Fitting a nanobody to a Streptomyces DUF3052 family protein

The nanobody covers a helix and its neighbouring loops on the target, a DUF3052 family protein from Streptomyces. This surface combines a hydrophobic patch of proline, valine and leucine with several acidic side chains and an arginine.

Target sequence: MGYAETMRLRAGQAVREIGADDDTDDEIRDDVRRVTGRELLDDTSEEVADAVLWWWREGDGDLVSELTDEAGPLVEGGSIWVLTPRQGKPGHIPVLEMAELADDAGLRVRVATPLGSWTGHDLYRP

Starting nanobody: QVQLVESGGGLVQAGGSLRLSCAASGRVSGIKYLGWFRQAPGKERDIVAAIRLSSGRTYYADSVKGRFTISRDNAKNTVYLQMNSLKPEDTAVYYCNAVYRDASTRESEESWGQGTQVTVSS

Here is the predicted structure of the unmutated complex.
């Protein structure tokens, strides 16, 4: 099963990317572009996203505040996929901690799943 | 550096109850969260419930809200999961998880228990 299918992405969906840097996994990004058939939206786009692909490392900032801001422009039923380094790597955020952070932002964690060297956390507005 | 031992699993009929225990030992002073995950055959390990030790704040997966209660005994660094109104879909291996700060690396670390089987028959 490919990365985009694991994230339940479909053709035509708008996906906003946040937090890309030198450690970003281009295979994940490429698979999302391939399956959706679209380029990723950057943080300047005003288009409402169907999903968010967010590369986050412990120490990047105030995740709760940023999640709160991003949840507003997300389509109803959409997912914010917060990707953190996997367990054992610098910047990893354990699932129990992510669940509390999501809750503080008014979101829930639907699932957390391996995505290569990252752990994908599927956050949604209940 | 943190060891976790689960107990209390077993076989129970639908509608029944079980209480799981997870005792933490070792360098327990740094534990931030204790919680429960479960894994059914062929499925991923999913969060069930968690408690933050500093505040007592709890988190529950939607599938268990109203049926399961997480609680703790601060004096013993033990967390409990009271599981009521059990359903066959609750059948899984239940794992305890601790999130703590490693004193040497100052990074968040996790420890997992060995798991305890819960089987709910219809």
């Amino acid at each position: 099963m490919g990365y985009a299918e694991t994230m339940r992405l479909r053709a035509g969906q708008a996906v906003r990317e946040i937090g890309a840097d030198d450690d970003t996994d281009d295979e994940i990004r490429d698979d999302v572009r391939r399956v959706t058939g679209r380029e990723l939206l950057d943080d300047t786009s005003e288009e409402v996203a169907d999903a968010v692909l967010w590369w986050w490392r412990e120490g990047d900032g105030d995740l709760v505040s940023e999640l709160t801001d991003e949840a507003g422009p997300l389509v109803e039923g959409g997912s914010i996929w917060v990707l953190t380094p996997r367990q054992g790597k610098p910047g990893h955020i354990p699932v129990l901690e992510m669940a509390e952070l999501a809750d503080d932002a008014g979101l829930r964690v639907r699932v957390a799943t391996p995505l290569g060297s990252w752990t994908g956390h599927d956050l949604y507005r209940p | 550096q943190v060891q976790l031992v689960e107990s209390g699993g077993g076989l129970v009929q639908a509608g029944g109850s079980l209480r799981l225990s997870c005792a933490a030992s070792g360098r327990v002073s740094g534990i931030k969260y204790l919680g429960w995950f479960r894994q059914a055959p062929g499925k991923e390990r999913d969060i069930v419930a968690a408690i933050r030790l500093s505040s007592g704040r709890t988190y529950y997966a939607d599938s268990v809200k109203g049926r399961f209660t997480i609680s703790r005994d601060n004096a013993k660094n033990t967390v409990y999961l009271q599981m009521n109104s059990l359903k066959p879909e609750d059948t899984a291996v239940y794992y305890c998880n601790a999130v703590y700060r490693d004193a040497s690396t100052r990074e968040s670390e996790e420890s997992w228990g060995q798991g305890t089987q819960v089987t709910v028959s219809s």

Residues are numbered sequentially along each chain, not by an antibody scheme. All structures and effects on binding described here are computed predictions, not measurements. Each variant is built on and compared with the running best, initially the starting nanobody.

Problem: What happens when the binder's CDR3 takes Val99Ala, Ser104Val and Glu110Lys together?

Solution: The variant ranks far worse. Originally, binder Val99 rests on target Pro94 and Leu96, while binder Glu110 lies against target Gln87 and Pro94 and hydrogen-bonds to His92. Binder Ser104 has no lasting contact. The variant cannot be placed reliably on the target. Reversing the charge at position 110 is a plausible cause, but the mutations are not tested separately.

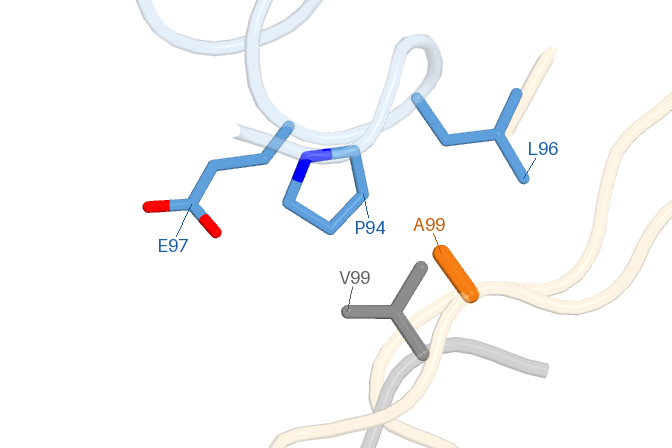
Binder mutation Val99Ala, with the old side chain in gray, the new one in orange, and target Pro94, Leu96 and Glu97 in blue. In every panel, a dashed line is a polar contact in that particular model; only those that persist from model to model count as bonds in the text.

Problem: How does Tyr59Glu in CDR2 fare alongside Val99Glu and Glu110Leu in CDR3?

Solution: The predicted loss is large, and no dependable binding pose emerges. The variant removes the binder's Tyr59 ring from target Ala99 and Arg108, puts a charge where binder Val99 meets the hydrophobic patch, and gives up the side chain that bonds to target His92. Any of these could contribute.

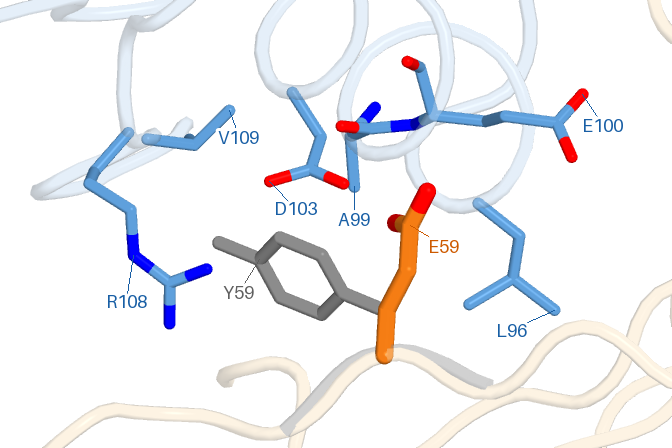
Binder mutation Tyr59Glu, laid onto the earlier pose, near target Ala99, Asp103 and Arg108.

Problem: What is the effect of Tyr33Arg alone, in CDR1?

Solution: It is predicted to destabilize the complex greatly. Binder Tyr33 lies across target Leu96, Glu97 and Glu100 and hydrogen-bonds to Glu100. Arginine might seem suited to these acidic neighbours, yet the variant finds no convincing placement. Its long, charged side chain may be a poor fit beside target Leu96.

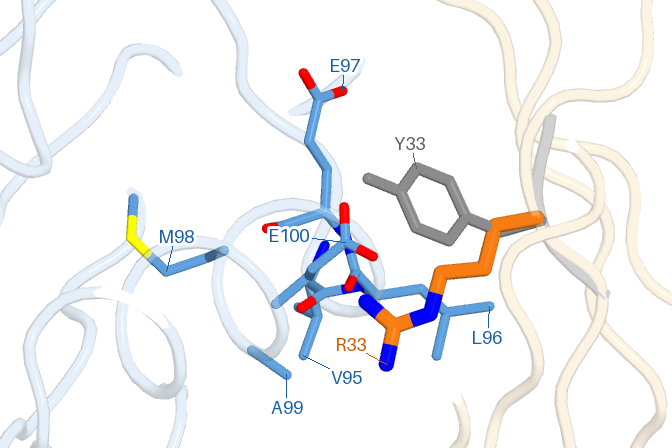
Binder mutation Tyr33Arg, laid onto the earlier pose, beside target Leu96, Glu97 and Glu100.

Problem: How does Ala50Val in CDR2 compare with the running best?

Solution: It ranks worse. Both alanine and valine contact target Leu96, and binder Tyr59 picks up a contact with target Asp103. These contacts do not explain the loss, though the branched side chain may crowd the leucine.

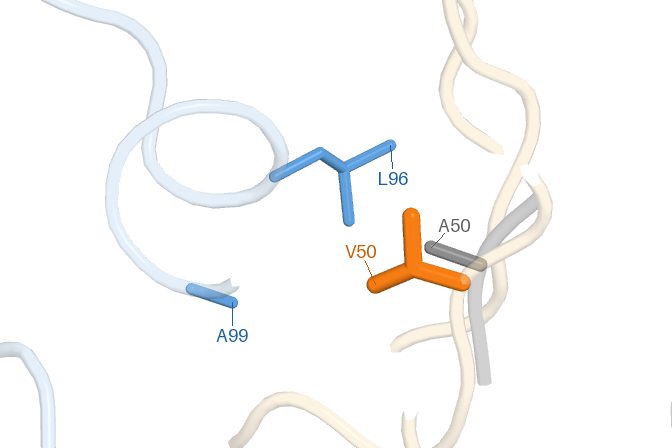
Binder mutation Ala50Val with target Leu96 and Ala99.

Problem: What does Ser108Pro do in CDR3?

Solution: The predicted effect is positive, and this variant becomes the running best. Like serine, the new proline sits against target Pro94. Elsewhere, binder Arg101 gains salt bridges to target Glu58 and Glu97, while binder Ala50 loses its contact with target Leu96. Proline restricts the backbone, so it may hold CDR3 in a shape that suits this surface.

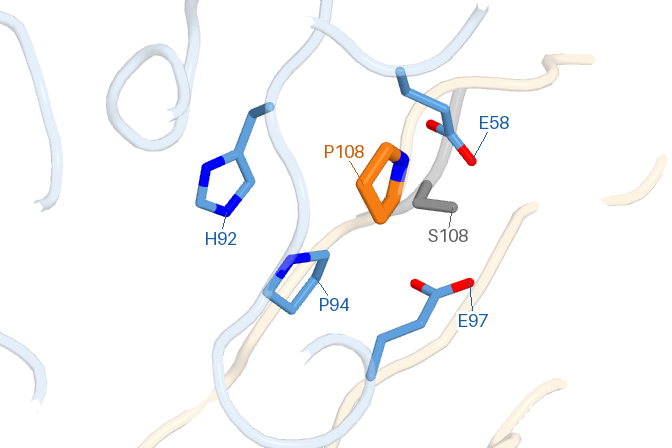
Binder mutation Ser108Pro with target Glu58, His92, Pro94 and Glu97.

Problem: What follows from combining Tyr33Phe in CDR1 with Asn97Ser and Glu107Asn in CDR3?

Solution: The ranking is about the same, so none of these is kept. Binder Phe33 preserves the ring's contacts with target Leu96, Glu97 and Glu100, without the hydrogen bond. The shorter binder Ser97 only grazes target Leu96, which binder Ala50 now contacts again, and binder position 107 loses its faint touch on target Pro90. The tyrosine hydroxyl appears dispensable in this combination.

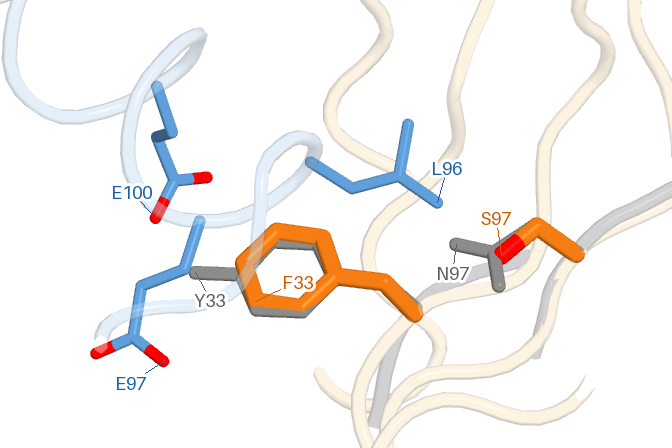
Binder mutations Tyr33Phe and Asn97Ser with target Leu96, Glu97 and Glu100.

Problem: How does the design respond to Leu34Val in CDR1 plus Val99His and Glu109Asp in CDR3?

Solution: This set is expected to reduce affinity sharply. The nanobody adopts a different pose, in which its His99 reaches target Pro94 but lacks valine's contact with Leu96. Binder position 34 loses its marginal contact with that leucine, and position 109 has no steady partner before or after. The larger, more polar histidine may suit the patch poorly, though its effect is not isolated.

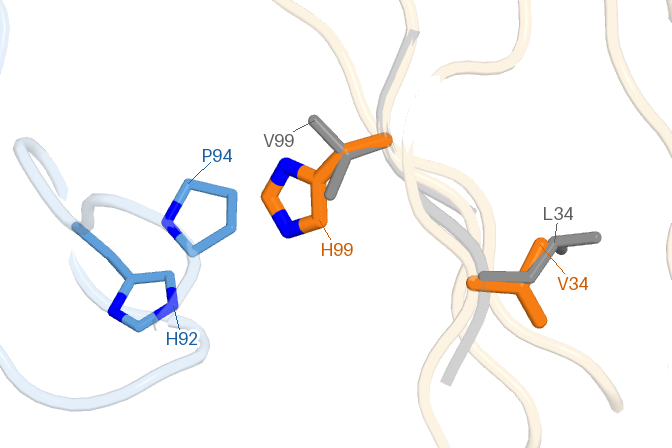
Binder mutations Val99His and Leu34Val near target His92 and Pro94, with the old binder laid onto the new pose.

Problem: What comes of reversing a CDR1 charge with Lys32Glu?

Solution: There is a predicted gain, and Glu32 joins Pro108 in the running best. Binder Lys32 forms a salt bridge with target Glu97, whereas the glutamate has no stable contact. Binder Arg101 also loses its bridge to target Glu58. The contacts do not account for the gain, a reminder that a modelled salt bridge is not always worth keeping.

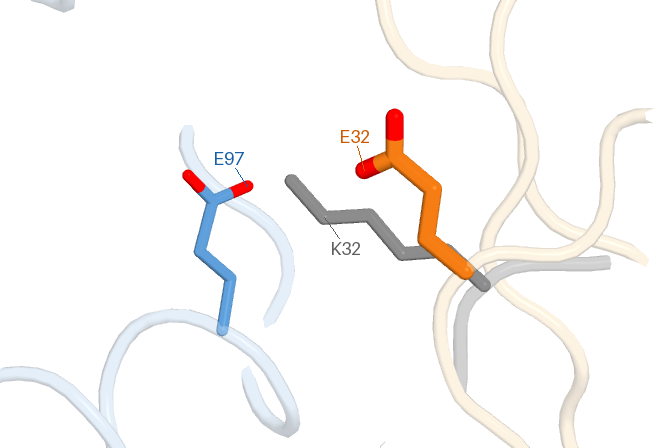
Binder mutation Lys32Glu with target Glu97.

Problem: What do Leu34Arg and Gly35Ser in CDR1 do together with Tyr59Ile in CDR2?

Solution: Their predicted effect is strongly negative, leaving no trustworthy pose. In the running best, binder Leu34 and Gly35 only brush target Leu96, while binder Tyr59 lies against target Ala99, Asp103 and Arg108 and hydrogen-bonds to the Val109 backbone. Isoleucine cannot supply that bond. Position 34 also usually points into a nanobody's core, where arginine could disturb the fold, so the cause remains open.

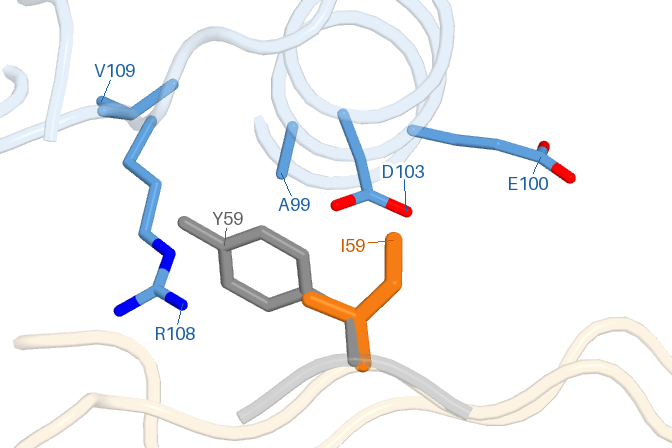
Binder mutation Tyr59Ile with target Ala99, Asp103, Arg108 and Val109.

Problem: Where does a variant with Arg57Tyr in CDR2 and Asn97Tyr and Arg101Leu in CDR3 rank?

Solution: It ranks far worse. Binder Arg57 forms salt bridges with target Glu100, Asp103 and Asp104; tyrosine stays against Glu100 and hydrogen-bonds to Asp103, but carries no charge. Binder Leu101 gives up the bridge to target Glu97. Binder Tyr97 still meets target Leu96, but binder Val99 loses that leucine and binder Tyr59 loses target Asp103. Both reduced charge pairing and crowding around the leucine are plausible causes.

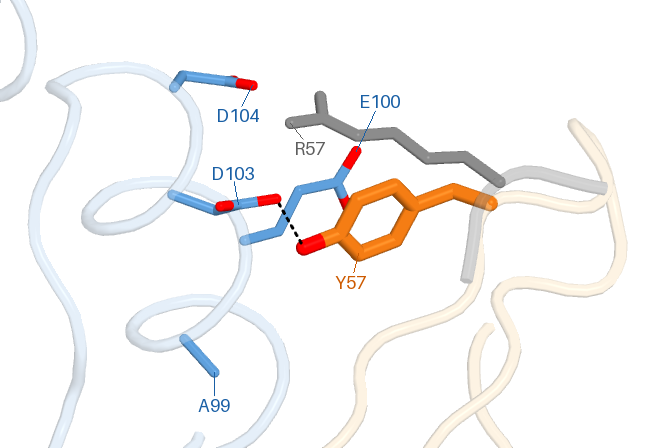
Binder mutation Arg57Tyr with target Glu100, Asp103 and Asp104.

Problem: What does Glu107Leu in CDR3 do by itself?

Solution: Predicted binding is essentially unchanged, and the running best stays as it is. The glutamate has no persistent contact in this design, and leucine only skims target Gly88 and Pro90, apparently too lightly to matter.

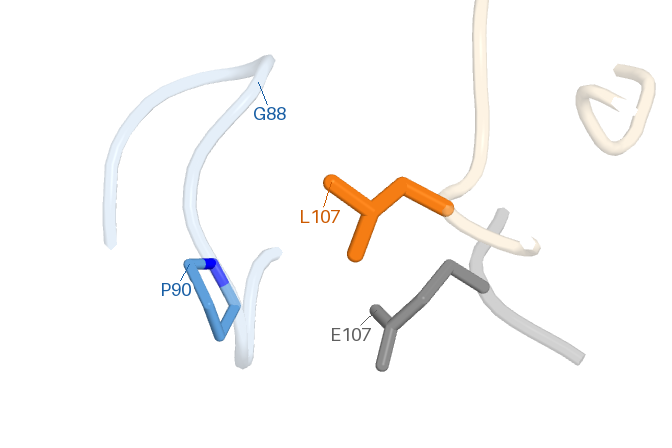
Binder mutation Glu107Leu with target Gly88 and Pro90.

Problem: How does the single CDR2 mutation Tyr59Lys fare?

Solution: It brings a large predicted loss. Lysine lies against target Glu100, abandoning tyrosine's contacts with target Ala99, Asp103, Arg108 and Val109. The hydrogen bonds from binder Tyr60 to target Arg108 and from binder Asp62 to target Tyr124 also disappear. Binder Glu110 leaves target Gln87, although binder Ala50 regains target Leu96. Positive charge near the acidic helix seems no substitute for the broad aromatic ring.

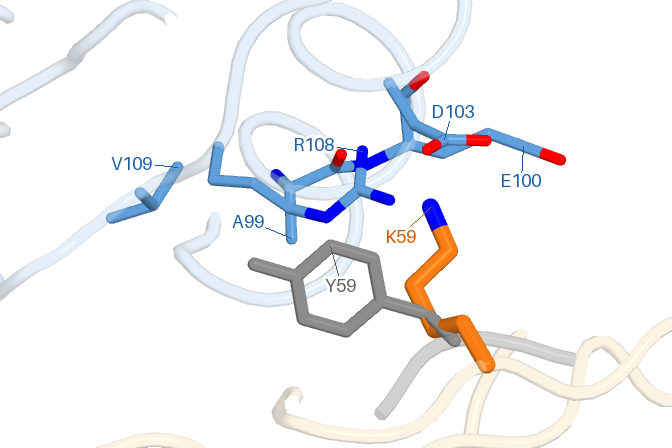
Binder mutation Tyr59Lys with target Ala99, Glu100, Asp103, Arg108 and Val109.

Problem: What happens when CDR3 takes Val99Ala, Glu107Leu and Glu109Leu together?

Solution: The combination is expected to enhance affinity, and all three mutations enter the running best. Binder Ala99 keeps target Pro94 but lets go of Leu96. Where the glutamates have no steady partners, binder Leu107 settles on target Gly88 and Pro90, and binder Leu109 lightly touches target Gln87, Gly88 and Pro94. A hydrogen bond now joins the backbones of binder Pro108 and target Gly88. Binder Phe37 gains target Val111, and binder Arg101 recovers its bridge to target Glu58. In exchange, binder Tyr59 loses target Ala99 and Val109, and binder Tyr60 loses its bond to target Arg108.

A less acidic, more hydrophobic CDR3 may fit the target loop more closely. No single mutation can take the credit: Glu107Leu alone is neutral, and Val99Ala also appears in a variant that ranks far worse.

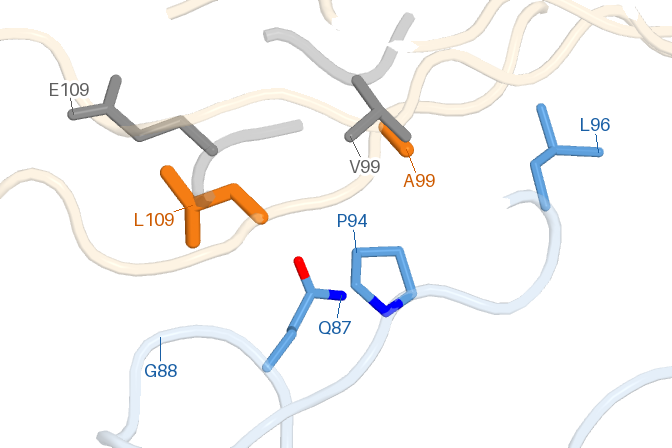
Binder mutations Val99Ala and Glu109Leu with target Gln87, Gly88, Pro94 and Leu96.

Problem: What is the effect of Asn97Phe in CDR3?

Solution: The mutation is predicted to destabilize the complex severely. Asparagine contacts target Leu96, and phenylalanine reaches Val95 as well. Binder Glu44, Ala50 and Glu110 gain contacts with target Val111, Leu96 and Gln87, respectively, but binder Phe37 loses target Val111 and binder Pro108 comes off target Pro94. The bulky ring may force its neighbours into a poorer fit.

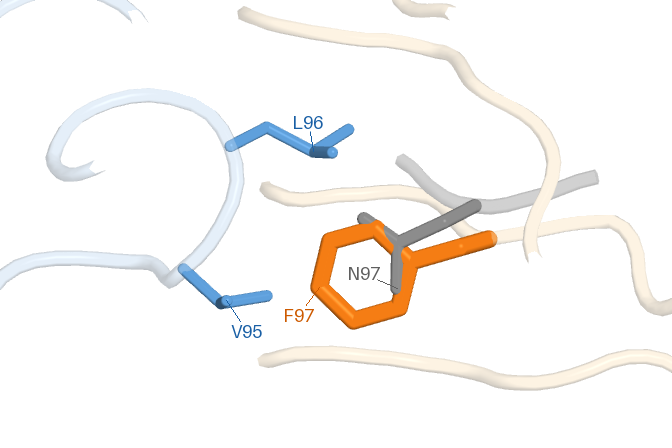
Binder mutation Asn97Phe with target Val95 and Leu96.

Problem: How does Tyr33Val in CDR1 compare with the running best?

Solution: The predicted effect is roughly neutral, and the mutation is not carried forward. Valine keeps the contact with target Leu96 but not those with Glu97 and Glu100. Binder Arg57 trades its salt bridge with target Glu100 for a hydrogen bond to that residue's backbone, and binder Leu109 settles against target Gln87. Taken with the phenylalanine and arginine variants, this suggests that nonpolar contact with target Leu96 is the main job of binder position 33.

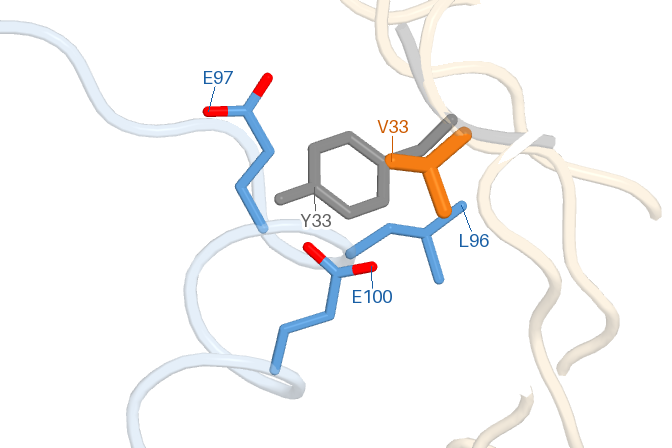
Binder mutation Tyr33Val with target Leu96, Glu97 and Glu100.

The overall best design carries Lys32Glu, Val99Ala, Glu107Leu, Ser108Pro and Glu109Leu. It ranks far better than the start, and its interface is predicted with confidence.

Final sequence: QVQLVESGGGLVQAGGSLRLSCAASGRVSGIEYLGWFRQAPGKERDIVAAIRLSSGRTYYADSVKGRFTISRDNAKNTVYLQMNSLKPEDTAVYYCNAAYRDASTRLPLESWGQGTQVTVSS

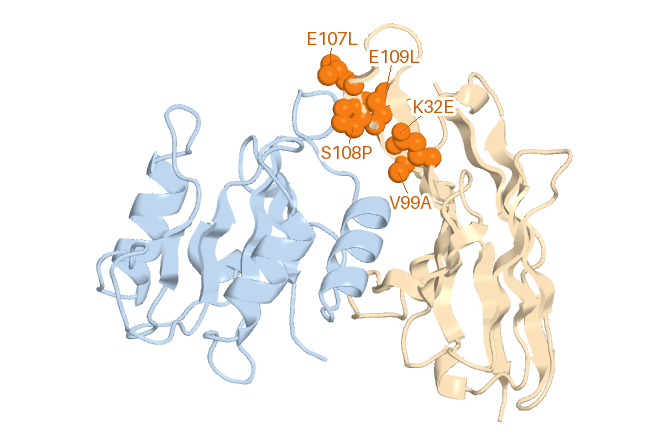
The whole final complex, with the target in pale blue, the binder in pale orange and the side chains that differ from the start as orange spheres.

Around target Pro94, Val95 and Leu96, the predictions favor an uncrowded, largely uncharged binder surface: tyrosine or a nonpolar residue at 33, Phe37 in the framework, and compact side chains such as Ala50, Asn97 and Ala99. Along the acidic helix, the best-ranked design keeps binder Arg52 and Arg57 for salt bridges, with binder Tyr59 against target Asp103 and Arg108. It also pairs binder Asp62 with target Arg108 and binder Arg101 with target Glu58. Support for binder positions 37, 52 and 62 comes from modelled contacts alone, since they are never varied.

Against the target loop from Gln87 to Pro94, the predictions favor binder Pro108, flanked by leucines when combined with Ala99, with Glu110 retained to bond to target His92. They also prefer glutamate to lysine at binder position 32, even though it sits near target Glu97. In the binder, they argue against arginine at 33, lysine at 59, valine at 50 and an aromatic ring at 97. Less certainly, because the mutations come in groups, they disfavor glutamate or histidine at 99 and the removal of Arg57, Arg101 or Glu110.